Nanobody mutations at the PpiC domain of Alcanivorax borkumensis SurA

A glutamine, next to a phenylalanine on a surface loop, marked the site addressed here on the PpiC domain of the chaperone SurA from Alcanivorax borkumensis. The binder was a nanobody (VHH), and each of its CDRs reached this glutamine. All structures and binding effects were predicted rather than measured, and may be mistaken.

Target sequence: VTQYHVRHVLIKADALTSAEQAQQRAIRLHDEVAAGKRQFKETAAEFSDDPGSARNGGELGWVNKGEMVPEFEQVMLNTPVGELSPVFESQFGWHFLRVDD

Starting nanobody: EVQLVESGGGLVQPGGSLRLSCAASGFTVSSYSMGWFRQAPGQEREFVAWISSRGGTTYYSDSAKGRFTISRDNAKNTVYLQMNSLKPEDTGVYFCAKLLDEYSPRVSNLSWGQGTQVTVSS

Backbone model:
């Protein structure tokens, strides 16, 4: 059974950070990682607002098809292994992800 | 208290239509990603349709595309599934689901309603 090893960075909107500010921050971090100016895992550890994964380089673990909610799964399945996804929105804020395997 | 109450299921002939409703209480439907899953006897629960909290982007399974439409009525705090061109294969219990406040995007972290039976047969 094929599994996907996935990492993500989450940037939340909250009382101090507007949705627009969160989006722009996610885009800047995404572009820096895509350009090689930052490493994905370090970016997650420093900036991701997902406390369950940030300390482990954004690690969400190995997932089977169907284990993620559709809005994440669609991005995950459309992102080639080793490549960075576009910035996308969820209920929690703004994300980008990478499928490592 | 958070509650999801499904209604609108029933017996319908192939080719018919039904509209399912998921009435929410204890939270605002526009603040959460929500959707519909179904389960046929002896099978695992499968994804049908999903609507994101922000922007209202909709997602559908391959079997639902072109036939089903998910929508949200914020004034009534209700999410709908309009099902057209129903087939016997659509028979099952349809569950409304809400993504929890936790940061995990996993299906295991959904809150579920009680389900409503949809039966498509001659």
């Amino acid at each position: 059974v094929t599994q996907y090893h996935v990492r993500h960075v989450l940037i939340k909107a909250d009382a101090l950070t507007s949705a627009e500010q969160a989006q722009q921050r996610a885009i800047r971090l995404h572009d820096e990682v895509a350009a090689g100016k930052r490493q994905f895992k370090e970016t997650a550890a420093e900036f991701s607002d997902d406390p369950g994964s940030a300390r482990n380089g954004g690690e969400l673990g190995w997932v089977n098809k169907g284990e993620m909610v559709p809005e994440f799964e669609q991005v995950m399945l459309n992102t080639p292994v080793g490549e960075l996804s576009p910035v996308f929105e969820s209920q929690f804020g703004w994300h980008f992800l990478r499928v490592d395997d | 208290e958070v509650q999801l109450v499904e209604s609108g299921g029933g017996l319908v002939q192939p080719g018919g239509s039904l509209r399912l409703s998921c009435a929410a209480s204890g939270f605002t439907v526009s603040s959460y990603s929500m959707g519909w899953f179904r389960q046929a006897p002896g099978q695992e629960r499968e994804f049908v349709a999903w609507i994101s909290s922000r922007g209202g982007t909709t997602y559908y399974s391959d079997s639902a595309k072109g036939r089903f439409t998910i929508s949200r009525d914020n004034a009534k705090n209700t999410v709908y599934l309009q099902m057209n061109s129903l087939k016997p294969e659509d028979t099952g219990v349809y569950f409304c689901a809400k993504l929890l406040d936790e940061y995990s995007p996993r299906v295991s972290n959904l809150s579920w309603g009680q389900g409503t039976q949809v039966t498509v047969s001659s």

Residues were numbered sequentially along each chain, without an antibody scheme. The glutamine, target Gln91, lay against nanobody Tyr32, Ser53 and Leu99 and hydrogen-bonded to the backbone of Ser33 and Leu100. Nanobody Phe47, Trp50 and Tyr59 covered the start of a target helix at Pro70 and Glu71, and Arg54 formed a salt bridge with target Glu89. CDR3 passed over target Phe92 and paired, backbone to backbone, with Glu67 and Val69. Each mutant was made from and compared with the working design, the best sequence up to that point.

S33R, in CDR1, made the nanobody less likely to bind, by the model. Ser33 had hydrogen-bonded to target Glu71 and, through its backbone, to Gln91. The mutant could not be placed reliably on the target. Although arginine complements glutamate in charge, it was probably too long for the space that serine occupied.

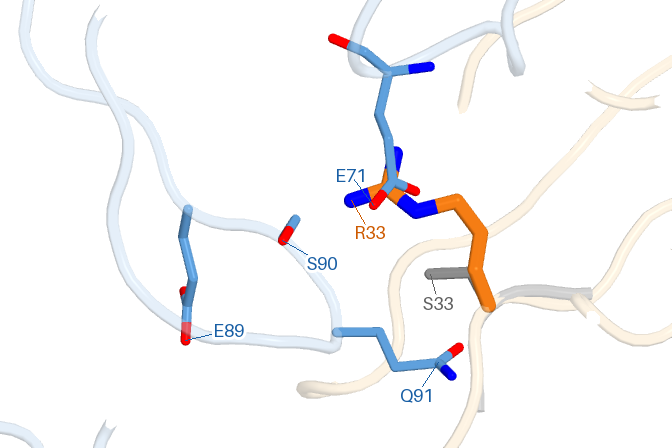
S33R laid onto the earlier design's pose, with the old side chain in gray, the new one in orange, and target Glu71, Glu89, Ser90 and Gln91 in blue. These views use one predicted model apiece and draw its polar contacts as dashes; a bond that most other predictions lack is treated as absent in the text.

The CDR2 mutation W50M decreased predicted affinity. Tryptophan had rested on target Val69 and Pro70 while donating a hydrogen bond to Glu71, and no dependable complex was obtained with methionine. Methionine is hydrophobic but has neither a broad ring nor a side-chain donor, and either loss may have mattered.

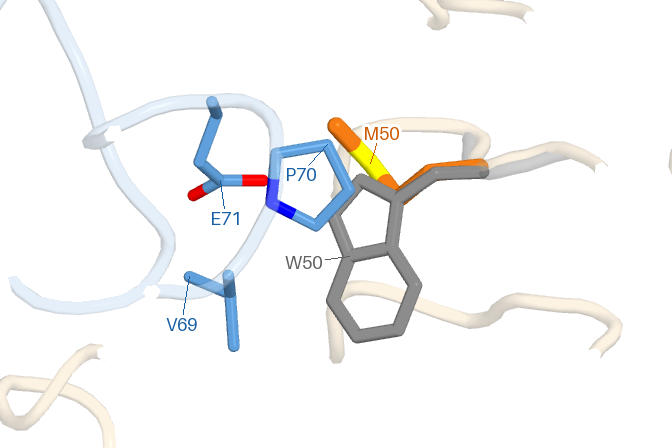
W50M superimposed on the earlier design's pose, beside target Val69, Pro70 and Glu71.

Y103E, in CDR3, scored about level with the working design and was not kept. The tyrosine had hydrogen-bonded to target Lys12 and lain against Lys12, Pro51 and Phe92, whereas glutamate only grazed Phe92. Elsewhere, nanobody Leu99 gained a backbone hydrogen bond to Gln91, and Pro105 met Phe92. Either these gains offset the loss or the tyrosine contributed less than its contacts suggested.

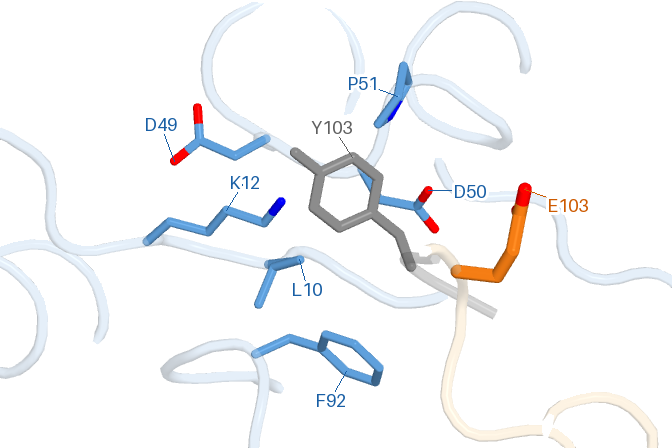
Y103E with target Leu10, Lys12, Asp49, Asp50, Pro51 and Phe92.

With E102G, one position earlier, the modelled interaction became stronger. Glutamate had only brushed target Phe92, and glycine made similarly faint contact with Lys12 and Phe92. The gains lay nearby in CDR3: the Leu99 backbone bonded to target Gln91, Tyr103 reached Asp50, and Pro105 settled against Phe92. Glycine's flexibility may have let the loop fit more closely. This mutant became the working design.

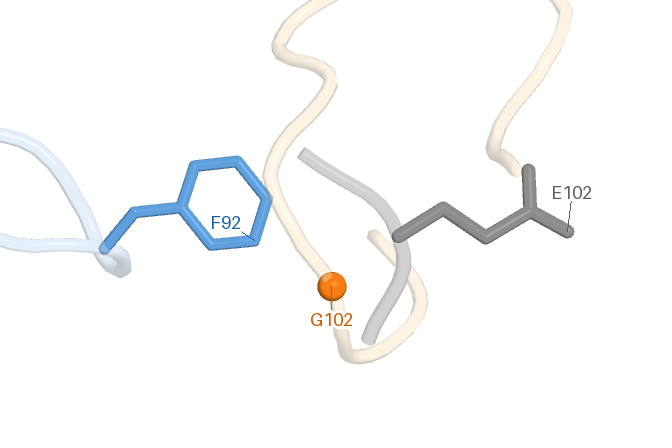
E102G next to target Phe92.

W50L was computed to be highly unfavorable. It removed the ring that covered target Val69 and Pro70 and bonded to Glu71, and the mutant had no trustworthy binding geometry. Together with the methionine result, this suggested that hydrophobic character alone was insufficient at position 50.

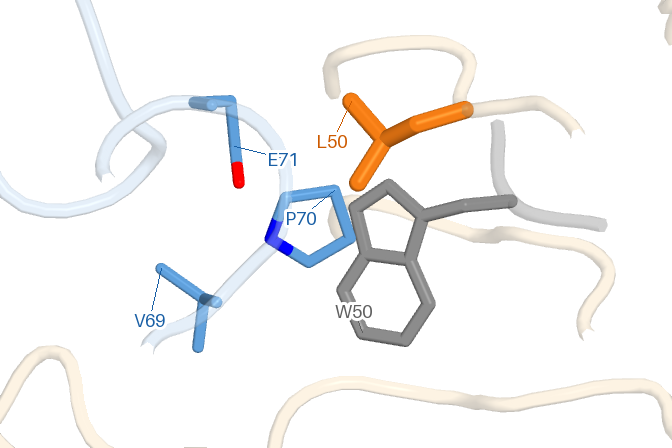
W50L with target Val69, Pro70 and Glu71.

Predicted affinity increased with P105L, in CDR3. Proline had contacted target Phe72 and Phe92. Leucine kept those contacts and the backbone hydrogen bond with Val69, and also packed against Val69, Ser90 and His95, apparently filling a largely hydrophobic pocket more completely. Nanobody Arg106 gained a salt bridge to Glu67 and Ser53 packed against Gln91, while Tyr103 left Asp50. The mutation was carried forward with E102G.

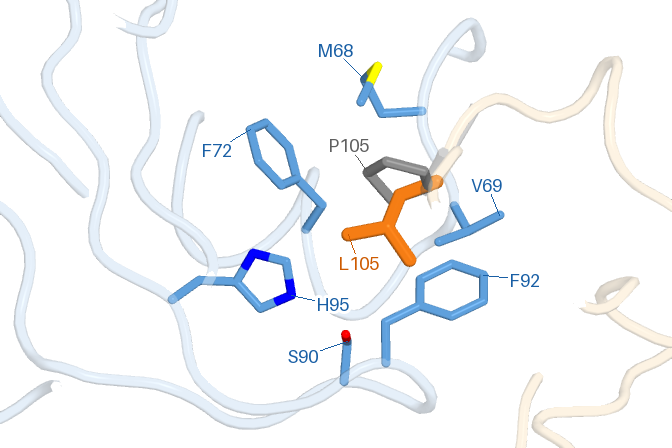
P105L among target Met68, Val69, Phe72, Ser90, Phe92 and His95.

L105V left predicted affinity essentially unchanged, and leucine stayed. Valine retained the backbone bond and the packing with target Val69, Phe72 and Phe92 but fell short of Ser90 and His95, while nanobody Leu99 gained contact with Val69. The hydrophobic part of the pocket therefore seemed to matter more than the reach to those polar residues.

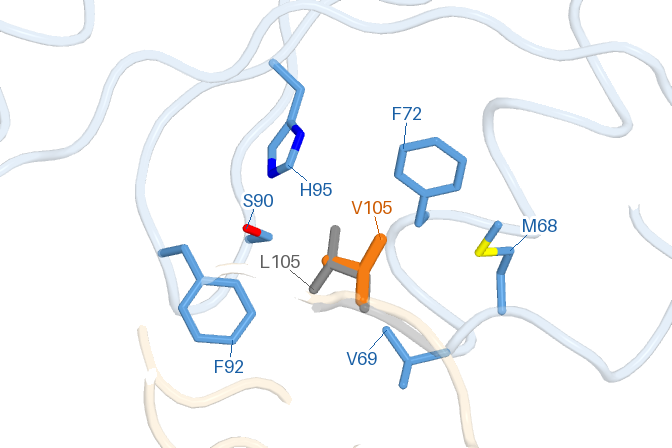
L105V surrounded by target Met68, Val69, Phe72, Ser90, Phe92 and His95.

The CDR3 mutant L99Y was far less likely to bind, by the model. Leu99 had sat against target Gln91 and Phe92, with its backbone bonded to Gln91. No reliable pose emerged with tyrosine, plausibly because a long, rigid ring could not be accommodated so near the middle of the interface.

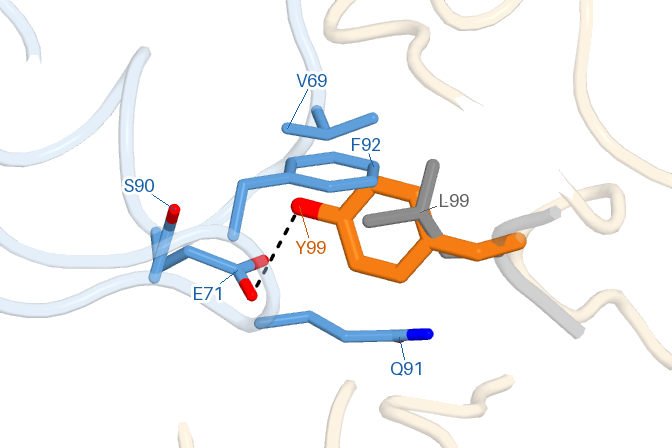
L99Y with target Val69, Glu71, Ser90, Gln91 and Phe92.

S104Y, also in CDR3, scored below the working design. Serine had made only marginal contact with target Phe92, and tyrosine, despite its size, merely skimmed Val69 and Phe92. The contacts did not explain the decline.

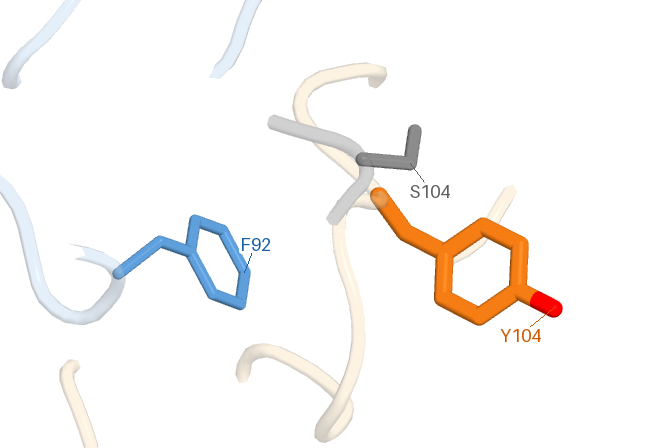
S104Y beside target Phe92.

G102A weakened the modelled interaction. In the working design at this stage, the Gly102 backbone hydrogen-bonded to target Lys12. Alanine lost that bond and scarcely reached Phe92. Nanobody Leu105 also lost His95, although Tyr103 gained Phe92 and Val107 gained Val69. Since both alanine and glutamate fared worse than glycine, the loop may have needed a backbone shape that is easiest without a side chain.

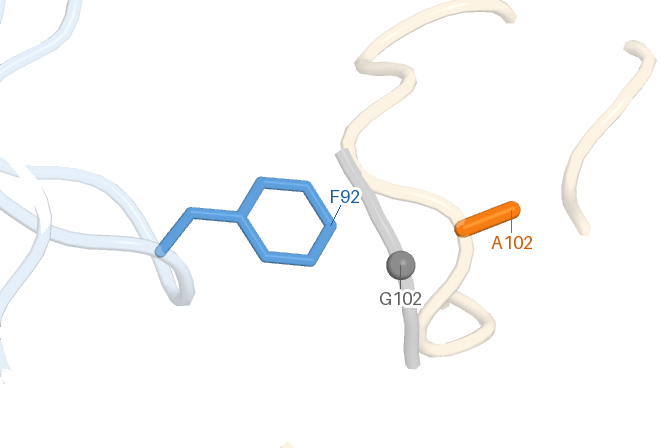
G102A near target Phe92.

The CDR3 mutation V107H was computed to be unfavorable. Valine had packed against target Glu67 and Met68. Histidine preserved the packing and backbone pairing with Glu67 and added a hydrogen bond to the Gly66 backbone, but exchanged Met68 for Val69. Nanobody Tyr103 gained Asp50, and Leu105 lost His95. The new polar bond apparently did not make up for the altered packing.

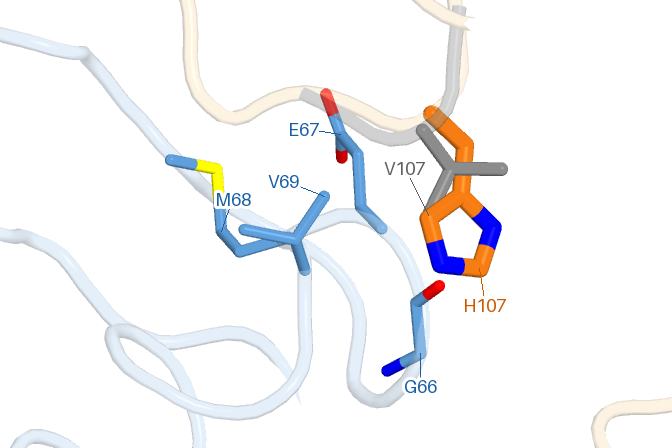
V107H along target Gly66, Glu67, Met68 and Val69.

Predicted affinity decreased sharply with N109I, late in CDR3. Asn109 had hardly touched target Phe92, yet the position of the isoleucine mutant on the target was left uncertain. Direct contacts could not account for so large an effect. The asparagine may instead have helped to hold CDR3 in shape.

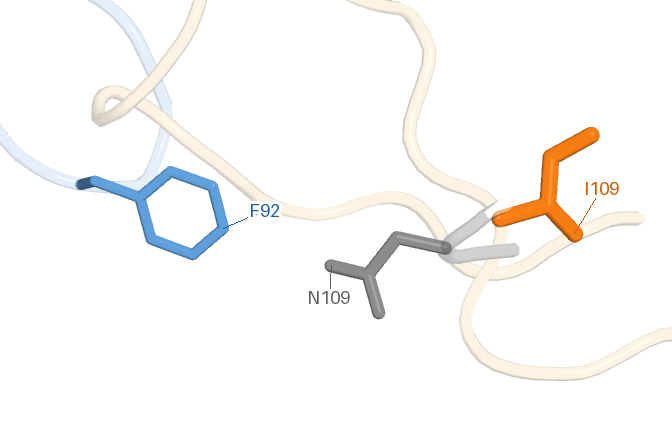
N109I laid onto the earlier design's pose, with target Phe92.

L105W scored far below the working design. Tryptophan kept the backbone bond with target Val69 and the contacts with Phe72, Phe92 and His95. It reached His8, Leu10 and Leu60 but gave up packing against Val69 and Ser90. Nanobody Tyr103 gained contact with Leu10 and a bond to Lys12, whereas Arg54 and Leu99 lost their hydrogen bonds to Gln91. The ring probably overfilled the pocket and disturbed its neighbors.

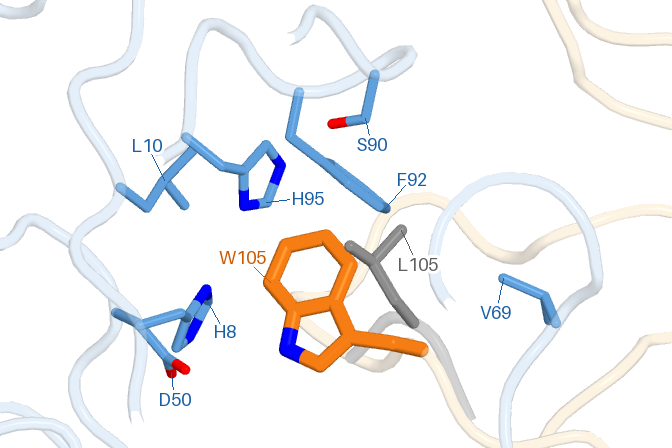
L105W with target His8, Leu10, Asp50, Val69, Ser90, Phe92 and His95.

Y32G, in CDR1, made binding less likely in the model. The tyrosine had lain against target Gln91, which glycine scarcely reached, and nanobody Arg54 lost its bond to the Gln91 backbone. New hydrogen bonds from nanobody Lys98 and Asp101 to Gln91, and a Tyr103 contact with Asp50, seemingly could not replace the ring.

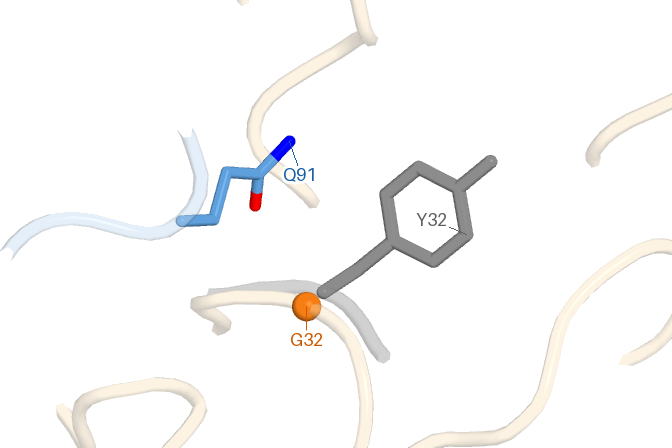
Y32G beside target Gln91.

The modelled interaction also became weaker with R106Y, in CDR3. Like arginine, tyrosine hydrogen-bonded to the backbone of target Leu60 and rested on Met68, but the salt bridge to Glu67 gave way to simple packing. Nanobody Leu105 lost His95 as well. Removal of the positive charge opposite Glu67 was the likeliest cause.

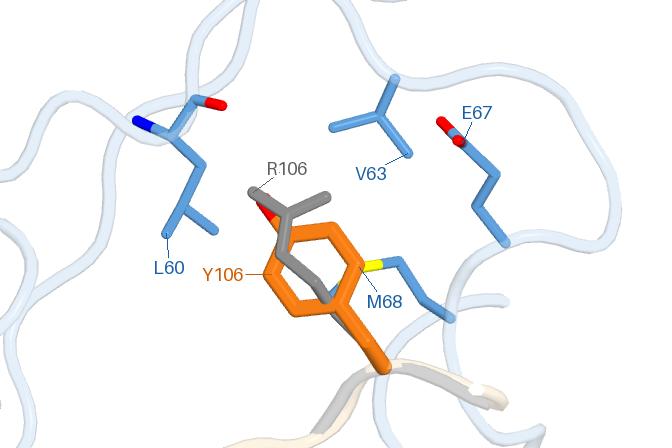
R106Y with target Leu60, Val63, Glu67 and Met68.

S53H, in CDR2, was computed to be favorable. Serine had contacted only target Gln91, whereas histidine lay along Glu89, Ser90 and Gln91. Nanobody Trp50 added packing against Glu71, and Arg54 lost its bond to the Gln91 backbone. Broader coverage of this polar loop by a flat, polar ring appeared to outweigh that loss. S53H joined E102G and P105L in the working design.

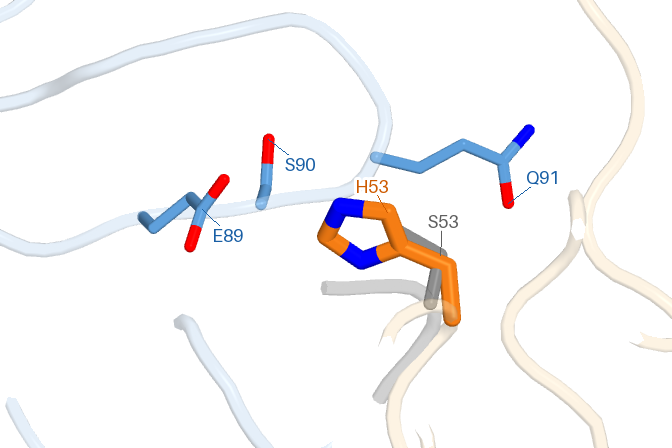
S53H alongside target Glu89, Ser90 and Gln91.

Y32L greatly decreased predicted affinity. Leucine made only glancing contact with target Gln91, where tyrosine had packed. Backbone hydrogen bonds disappeared from nanobody Leu99 and Leu100 to Gln91 and from Gly102 to Lys12, although His53 gained a bond to Glu89, Leu99 met Val69 and Tyr103 met Leu10. As with glycine, the result suggested that the aromatic ring helped to seat Gln91.

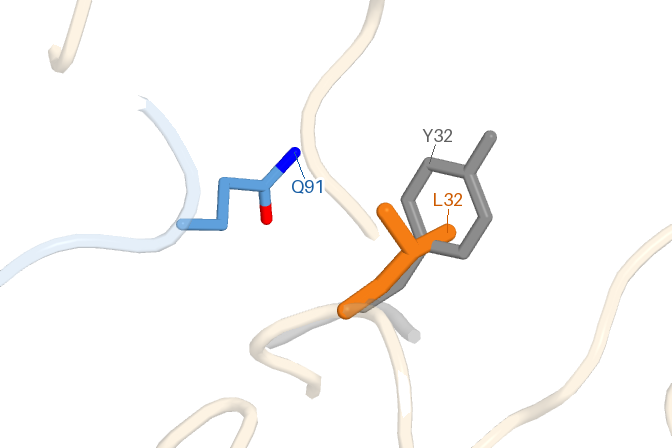
Y32L next to target Gln91.

L105W, now made in the presence of His53, again gave a much weaker modelled interaction. Tryptophan retained the backbone bond with target Val69 and the contacts with Phe72, Phe92 and His95, but traded packing against Val69 and Ser90 for His8 and Asp50. The backbone bonds from nanobody Leu99 to Gln91 and Gly102 to Lys12 were lost, consistent with an oversized residue displacing CDR3.

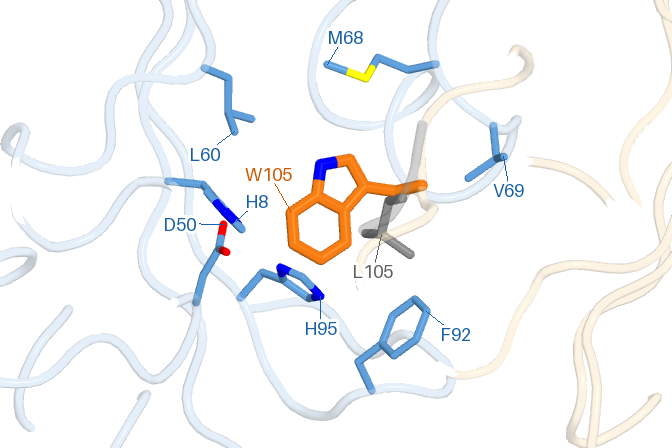
L105W among target His8, Asp50, Leu60, Met68, Val69, Phe92 and His95.

The S104M mutant scored below the working design. Methionine, like serine, only grazed target Phe92. Nanobody Tyr103 gained Leu10 and Phe92, but Tyr32 lost its packing with Gln91, Gly102 its bond to Lys12, and Val107 its contact with Met68. Taken with S104Y, this suggested that bulk at position 104 was poorly accommodated and found little to pack against.

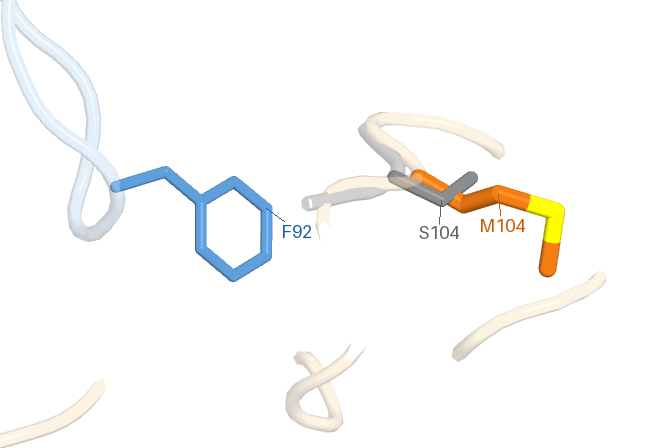
S104M near target Phe92.

The best design of the series carried S53H, E102G and P105L. It scored far above the starting nanobody, and its interface was predicted with confidence.

Final nanobody: EVQLVESGGGLVQPGGSLRLSCAASGFTVSSYSMGWFRQAPGQEREFVAWISHRGGTTYYSDSAKGRFTISRDNAKNTVYLQMNSLKPEDTGVYFCAKLLDGYSLRVSNLSWGQGTQVTVSS

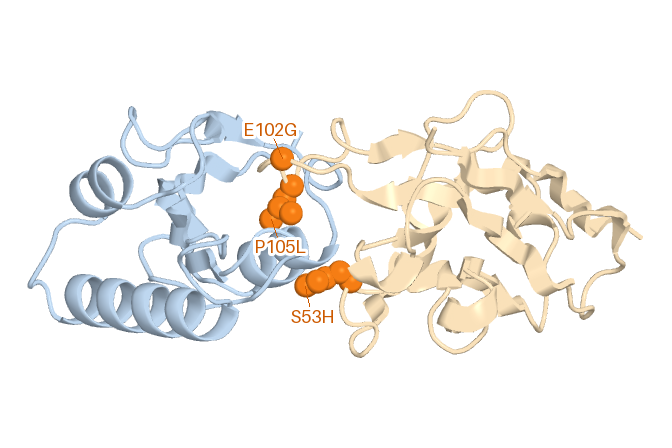
The whole final complex, with the target in pale blue, the nanobody in pale orange, and the side chains that differ from the start as orange spheres.

Overall, the predictions favored a binder that enclosed target Gln91, with tyrosine at position 32, a small polar serine at 33, histidine at 53 and leucine at 99, supported by backbone hydrogen bonds from CDR3. At target Pro70 and Glu71 they favored tryptophan at position 50, which offered both a broad surface and a hydrogen-bond donor. The pocket formed by target Val69, Phe72 and Phe92 suited a moderately sized aliphatic residue at 105, either leucine or valine. Along target Glu67 and Met68, the preference was for a positively charged arginine at 106 and a compact, nonpolar valine at 107. Glycine at 102, serine at 104 and asparagine at 109 were preferred despite little packing, possibly for the sake of loop shape, whereas position 103 tolerated glutamate.

The predictions disfavored larger side chains at nanobody positions 33, 99, 102 and 104, loss of the aromatic rings at 32 and 50, loss of the charge at 106, histidine at 107, isoleucine at 109 and tryptophan at 105. Contacts gained elsewhere did not rescue any mutant that lost backbone hydrogen bonding between CDR3 and target Gln91.